# Fitting a minibinder to the strand edge of a universal stress protein

The surface this binder covers is the edge of a beta sheet, lined with valines and flanked on both sides by largely nonpolar patches of helix and loop. It belongs to a nucleotide-binding universal stress protein of the UspA family, from Selenomonas. The 83-residue minibinder lays a strand along that edge and rests a helix on either side.

Target sequence: MKNLTRILVPVDSSAGADRAVTLAASLAQATGAVLDVLHVSYFDADTDDEQESWLPASIAGPVGRVGQEALERARKYVPASVTAVYHRRTGIPAEEILGFAAEKQAGLIVIGCRGLGVVEGFLLGSVSQEIVERATVSVVVAR

Starting binder: QKFKIILFFDDPDNPKELAEILDEITDTSAMIQFLLEQLKDLKEEYGDDEDAKEFMEQYFSFAKLYKDDNKDLFEEMLKIINQ

A model of the two together, with the target as the first chain:
């Protein structure tokens, strides 16, 4: 990738995200690209529990902690030699990831998938499948 | 015109190989041929595994994005999945 300047890696605290960050960071190191590490949080509007209806306070605490933990976990896989920038967005994950890639002019998106027993890197979730189908830039699925 | 590539990669210790593959795939025929080779390797290694069949079908769904220009290669992928 001669002109690869930015790599986007969306993260949650999953093993799939760990593999995606590891691969994306390794590629960033080899190419000199900037690594953008992005966590996206969204609201669950389920009203069965009224405590969830006081959304701003409950979102600020748990959402902040989950997002911070996902980014801190990703940081463990990023060598000091790599220029990495850590971001948080709120919204529908696929929409925010695709919008972020366009906004930053990412040349590549690296995403993870789940490992199962004997078959590693097996299954894309609905967010990852939507990214593959809708992205206007290349997508690497880390196994 | 920037060509969109979709591929699986599982060797984080070899990022230069990934960079070379991304540079070598310059059109839809090369893209589908690379996916076909990955699918053949998966079929050889995991052929009868039910979870592997589902994963091989995801390769097929990615190949659909390039189907119109590569019908012969796409049909070869179909044969491998349906074995």

Every structure and effect on binding described here is a computer prediction, with nothing measured. Each trial makes substitutions in the parent sequence, meaning the best design so far, and is compared with it.

## The paired strand and the helix beside it

Trial 1 changes Phe8 to Tyr, Pro12 to Gly and Leu42 to Val, for a predicted loss. Tyr8 keeps the strand's contacts with target Val141 and Arg143 and adds Cys113, while Val42 drops a marginal contact with Arg143. In the loop after the strand, Pro12 lies against target Thr22 and Leu23, its backbone hydrogen bonding to Ser26. Gly12 does neither, perhaps because glycine loosens the loop.

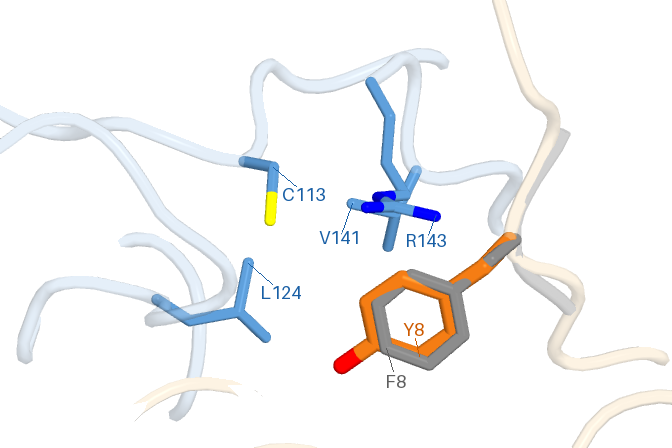
Phe8 to Tyr beside target Cys113, Val141 and Arg143, with the old side chain gray, the new one orange and target residues blue. Here and below, any dashes link polar atoms that lie close in one sampled model; the text counts only contacts that most of the models share.

Trial 2 pairs Phe8 to Tyr with Ala19 to Tyr, and the modelled interaction gets much weaker. The binder no longer has a reliable placement. Ala19, on the first helix, only grazes target Met1 and Leu27, and there may be no room there for a ring.

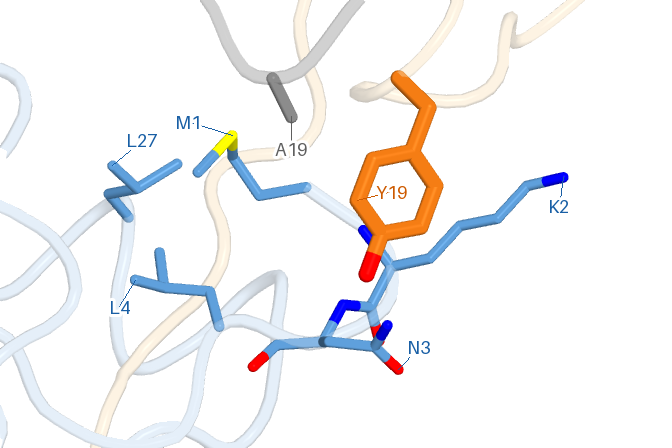
Ala19 to Tyr, overlaid on the parent's pose near target Met1 and Leu27.

In trial 3, Lys4 to Tyr with Ile5 to Phe is expected to hurt. Just ahead of the strand, Lys4 hydrogen bonds to the backbone of target Val132 and Ala135, whereas tyrosine bonds to that of Thr136. Phe5 still pairs with target Val139 but loses the backbone hydrogen bond to Ser138. The rings seem a poor trade for the original polar links.

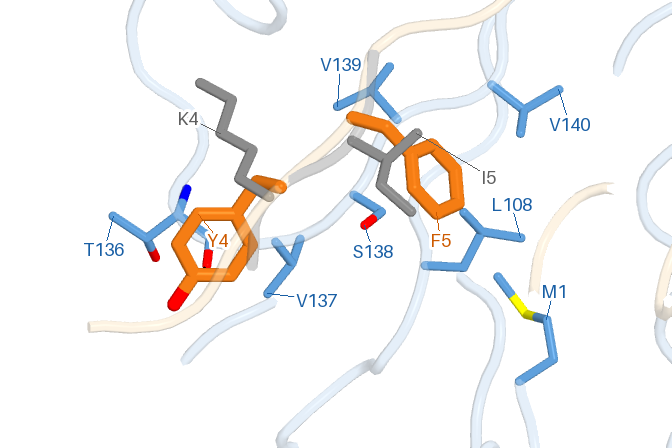
Lys4 to Tyr and Ile5 to Phe along target Thr136 through Val140.

Leu18 to Lys, Leu22 to Met and Tyr46 to Ser make trial 4 far inferior by the score, with no dependable complex. In the parent's first helix, Leu18 nestles among target Leu23, Leu27 and Val140, and Leu22 touches Met1. Burying a charge in that greasy patch is a likely cost. Tyr46 has no lasting target contact to lose.

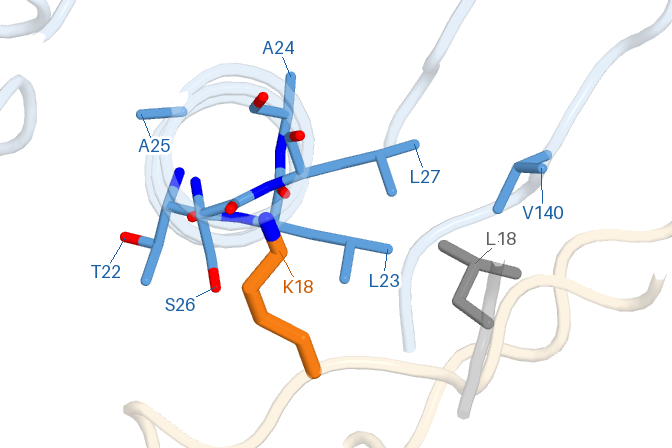
Leu18 to Lys, overlaid on the parent's pose among target Leu23, Leu27 and Val140.

Trial 5, Ile6 to Thr with Ala52 to Gly, brings a large predicted loss and leaves the docking uncertain. Threonine puts a hydroxyl where the strand meets nonpolar target Val132. Ala52 makes no regular target contact, but glycine could destabilize the third helix, where it sits.

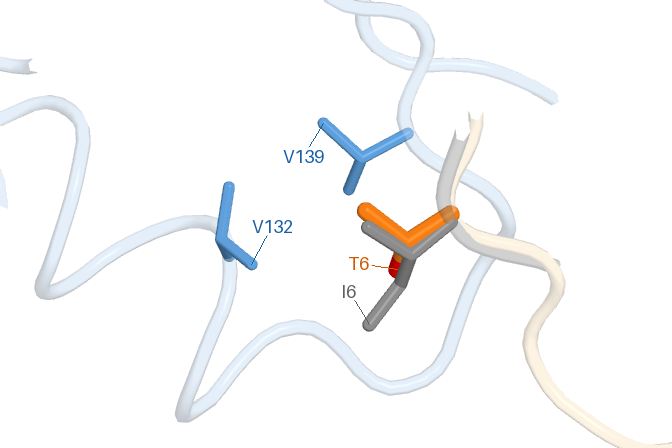
Ile6 to Thr beside target Val132 and Val139.

Phe9 to Pro and Ala52 to Phe, in trial 6, are predicted to diminish binding sharply. No convincing complex forms. Phe9 leans on target Leu23 and pairs its backbone with Val141 and Arg143. Proline lacks an amide hydrogen and fits strands poorly, so it probably disrupts that pairing.

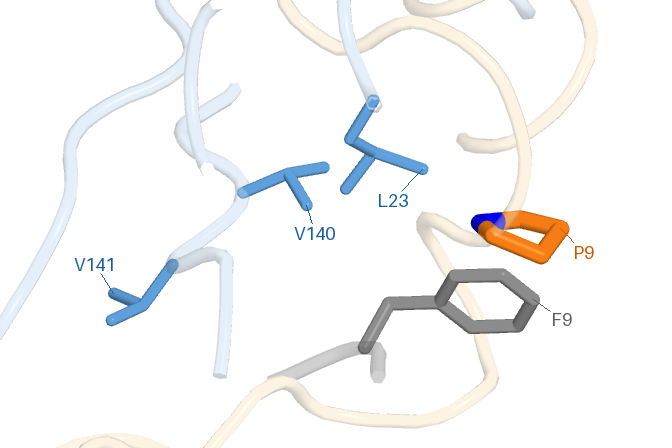
Phe9 to Pro, set on the parent's pose by target Leu23, Val140 and Val141.

Trial 7 takes Lys4 to Glu and Leu42 to Ile, and the modelled interaction becomes far weaker, with the binder's position unresolved. Lysine can donate hydrogen bonds to the backbone carbonyls of target Val132 and Ala135, at the end of a helix. A negative carboxylate would probably be repelled there.

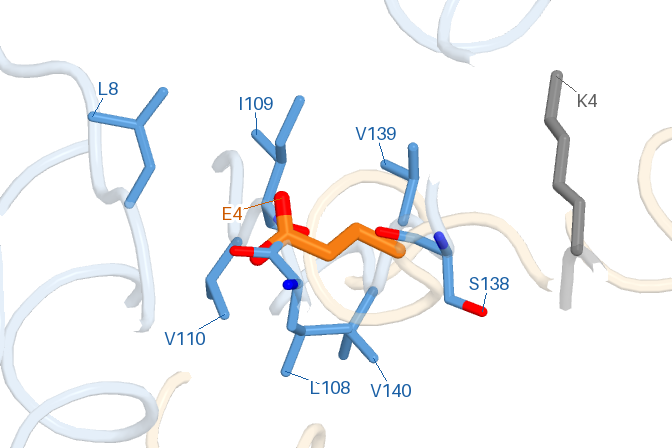
Lys4 to Glu, set on the parent's pose with target Leu108, Ser138 and Val140.

Trial 8 combines Ile5 to Val, Phe8 to Tyr and Leu18 to Ala, and is inferior by the score. The binder shifts, so that Tyr8 pairs with target Val139 and Val141, formerly the partners of binder Leu7, and Pro12 loses its contacts. Ala18 reaches only target Leu27, suggesting that it is too small to anchor the helix. The starting design remains the parent sequence.

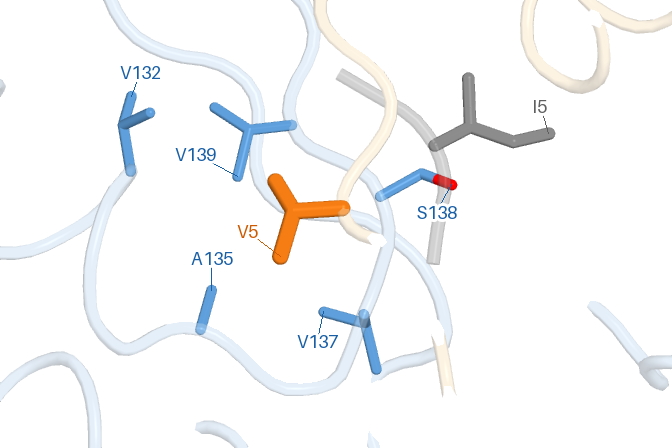
Ile5 to Val near target Ala135, Ser138 and Val139.

## The flanks of the sheet

Trial 9 changes Ile6 to Val, Leu22 to Phe and Tyr46 to Phe, for a predicted gain. Where Leu22 touches only target Met1, Phe22 also reaches Leu108, Ser138 and Val140. Val6 keeps a nonpolar contact with target Val132, and Phe46 stays off the interface. The broader reach of Phe22 is a plausible cause, though it is not tested alone. All three substitutions enter the parent sequence.

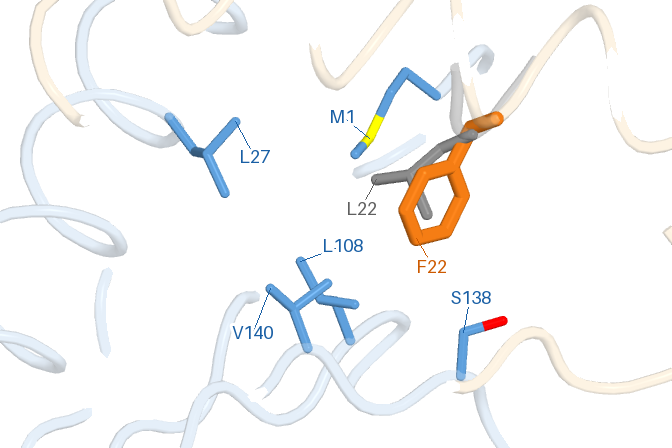
Leu22 to Phe among target Met1, Leu108, Ser138 and Val140.

In trial 10, Gln38 to Glu and Ser61 to Arg are predicted to boost binding. Position 38, on the second helix, has no persistent target contact before or after, and position 61, on the third, only brushes target Gln129 either way. The contacts do not explain the result. Both substitutions are carried forward.

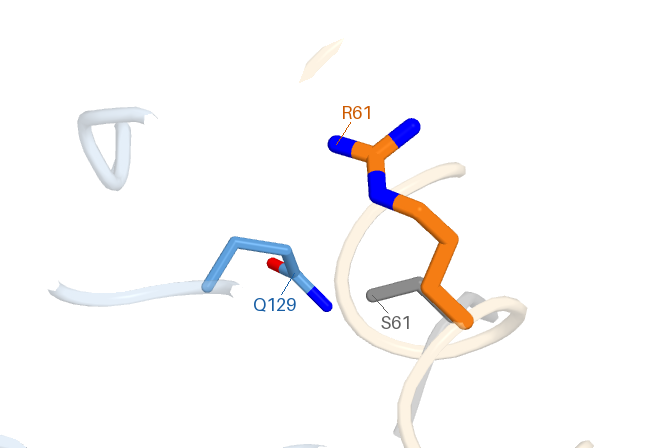
Ser61 to Arg near target Gln129.

Ile5 to Lys with Phe62 to Ile, trial 11, is expected to hurt badly, and yields no trustworthy arrangement. The ring of Phe62 covers target Leu124 and Val132 from the third helix, a span that isoleucine may not match. Lysine also favors a strand less than the isoleucine it replaces.

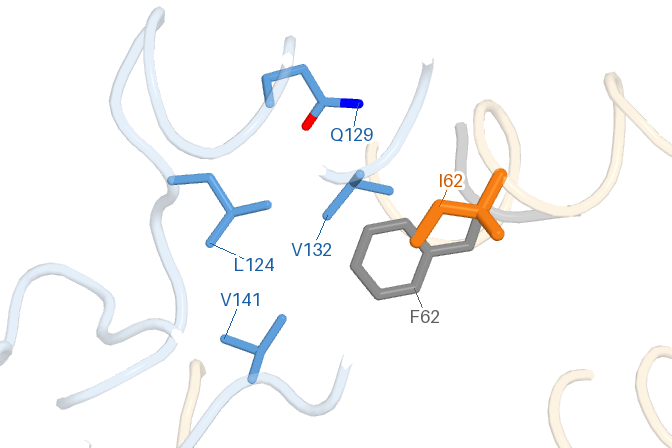
Phe62 to Ile, overlaid on the parent's pose near target Leu124, Val132 and Val141.

Trial 12 turns Leu18 to Met and Phe55 to Leu, and the predicted loss is large. The binder cannot be placed with any certainty. In the parent sequence, Leu18 meets target Met1, Leu27 and Val140, while Phe55 rests on Phe122. Both replacements are nonpolar, which suggests that shape matters as well as greasiness.

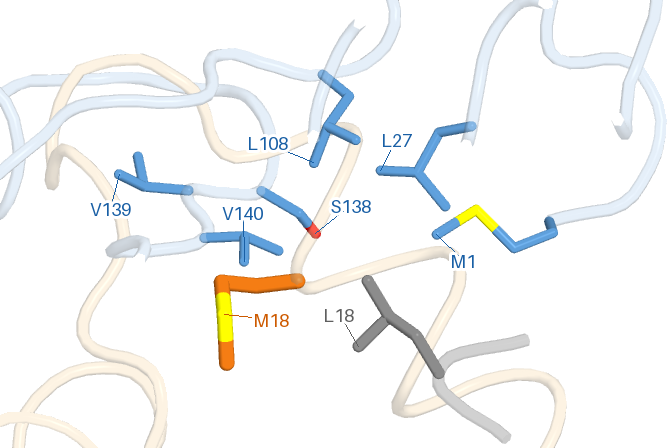
Leu18 to Met, set on the parent's pose among target Met1, Leu27 and Val140.

## The loops and the ends of the helices

With Pro15 to Val and Ala19 to Leu, trial 13 is far inferior by the score and has no clear binding mode. Pro15 fits against target Ser26, Leu27 and Ala30 near the start of the binder's first helix, and Ala19 now touches target Met1. As with Tyr19 earlier, extra bulk may crowd a close approach.

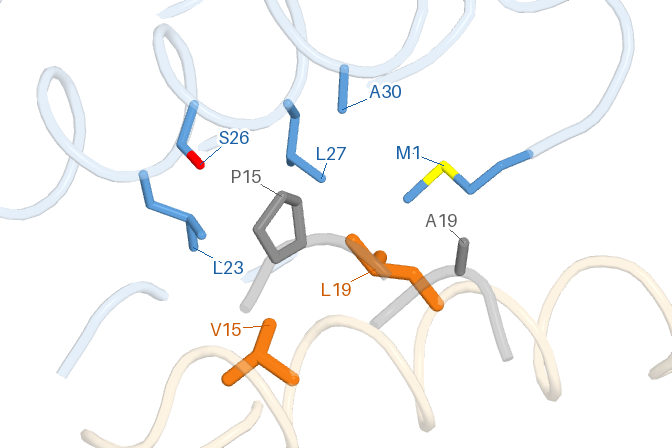
Pro15 to Val and Ala19 to Leu, overlaid on the parent's pose by target Met1, Ser26, Leu27 and Ala30.

Trial 14 brings Ile5 to Met, Phe8 to Leu and Pro12 to Leu, and the modelled interaction gets weaker. Met5 retains its backbone bonds, Leu8 adds target Phe122, and Leu12 adds target Arg19 and Ala142. However, the hydrogen bond to target Ser26 disappears, as it does with Gly12, and binder Leu7 leaves target Val140. The loop's shape may count for more than the added contacts.

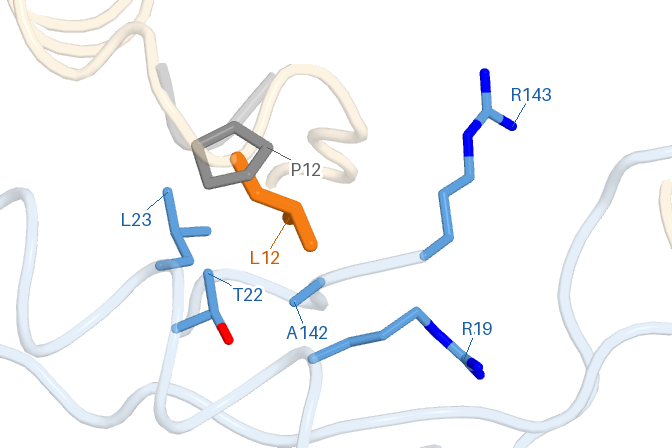
Pro12 to Leu near target Arg19, Thr22, Leu23 and Ala142.

Lys4 to Trp, Leu7 to Ile and Pro12 to His, in trial 15, are predicted to diminish binding greatly. No credible pose remains to inspect. The substitutions remove the amine that now bonds to the backbone of target Val132, Glu133 and Ala135, reshape the side chain over target Val140, and replace the loop's proline. Any of these could contribute.

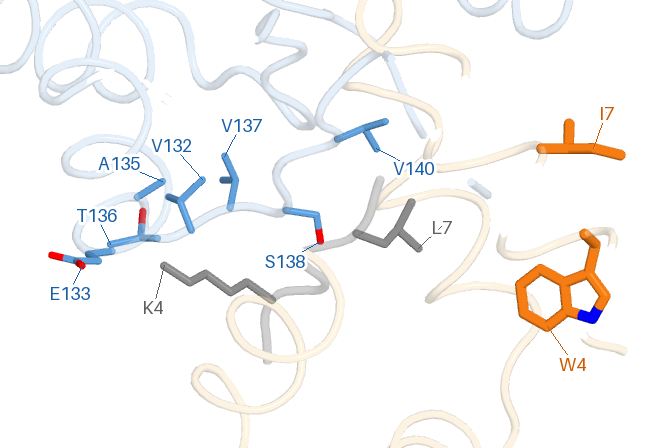
Lys4 to Trp and Leu7 to Ile, set on the parent's pose near target Val132, Glu133, Ala135 and Val140.

Trial 16, Phe46 to Tyr with Asp49 to Ser, is superior by the score. Neither position, one in the second helix and one in the following loop, holds a contact with the target. Binder Leu42 and Tyr59 newly meet target Phe122, so the effect may be indirect, through how the helices settle. Both substitutions join the parent sequence, restoring the original Tyr46.

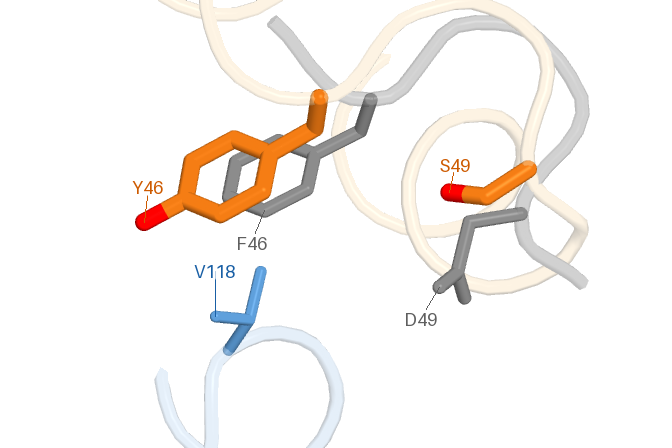
Phe46 to Tyr and Asp49 to Ser, with target Val118.

Trial 17 changes Pro12 to Lys and Tyr59 to Asp, for a large predicted loss with no reliable docking. Aspartate puts a charge where an aromatic ring meets target Phe122, and lysine may loosen the loop over target Thr22 and Leu23. Neither is kept.

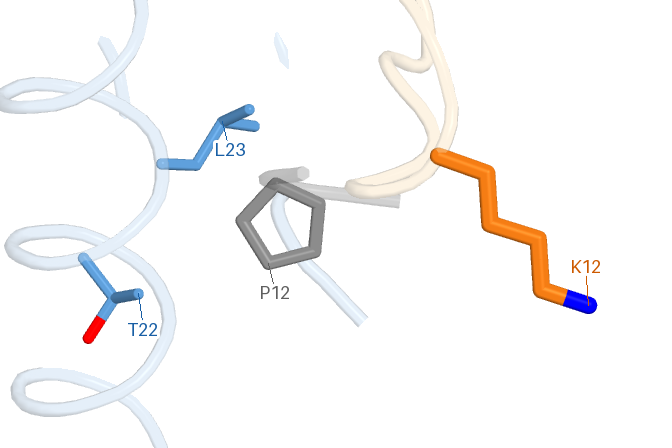
Pro12 to Lys, overlaid on the parent's pose by target Thr22 and Leu23.

## The whole interface

The best design comes from trial 16. It is far superior to the start by the score, and its interface is predicted with confidence. It carries Ile6 to Val, Leu22 to Phe, Gln38 to Glu, Asp49 to Ser and Ser61 to Arg.

Final binder: QKFKIVLFFDDPDNPKELAEIFDEITDTSAMIQFLLEELKDLKEEYGDSEDAKEFMEQYFRFAKLYKDDNKDLFEEMLKIINQ

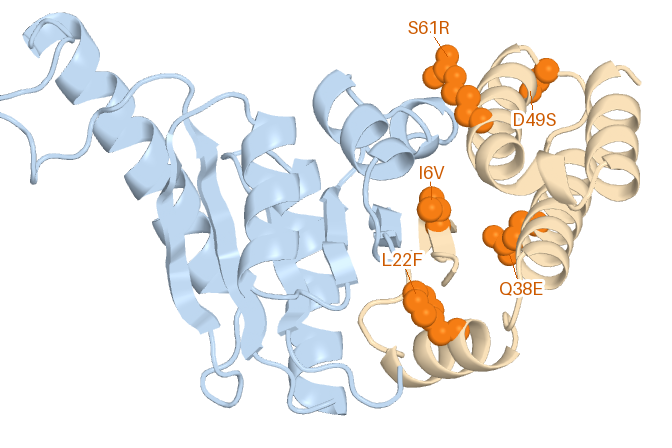
The final complex, with the target pale blue, the binder pale orange and side chains that differ from the start as orange spheres.

Every trial changes several residues, so lessons about single positions are inferences. The predictions favor an intact strand, with binder Ile5, Leu7 and Phe9 pairing along target Val139, Val141 and Arg143, a nonpolar residue at 6 and phenylalanine at 8. Charged side chains secure its ends: Lys4 bonds to the target's backbone, and Asp10 forms a salt bridge with target Arg143.

On one flank, they favor prolines at binder positions 12 and 15, leucine at 18, a small residue at 19 and a ring at 22 that spans target Met1, Leu108 and Val140. On the other, they favor aromatic side chains, with Phe55 and Tyr59 against target Phe122, and Phe62 over target Leu124 and Val132. They argue against polar or charged groups in these nonpolar patches, proline in the strand, bulk at 19, and replacing Lys4 or Pro12.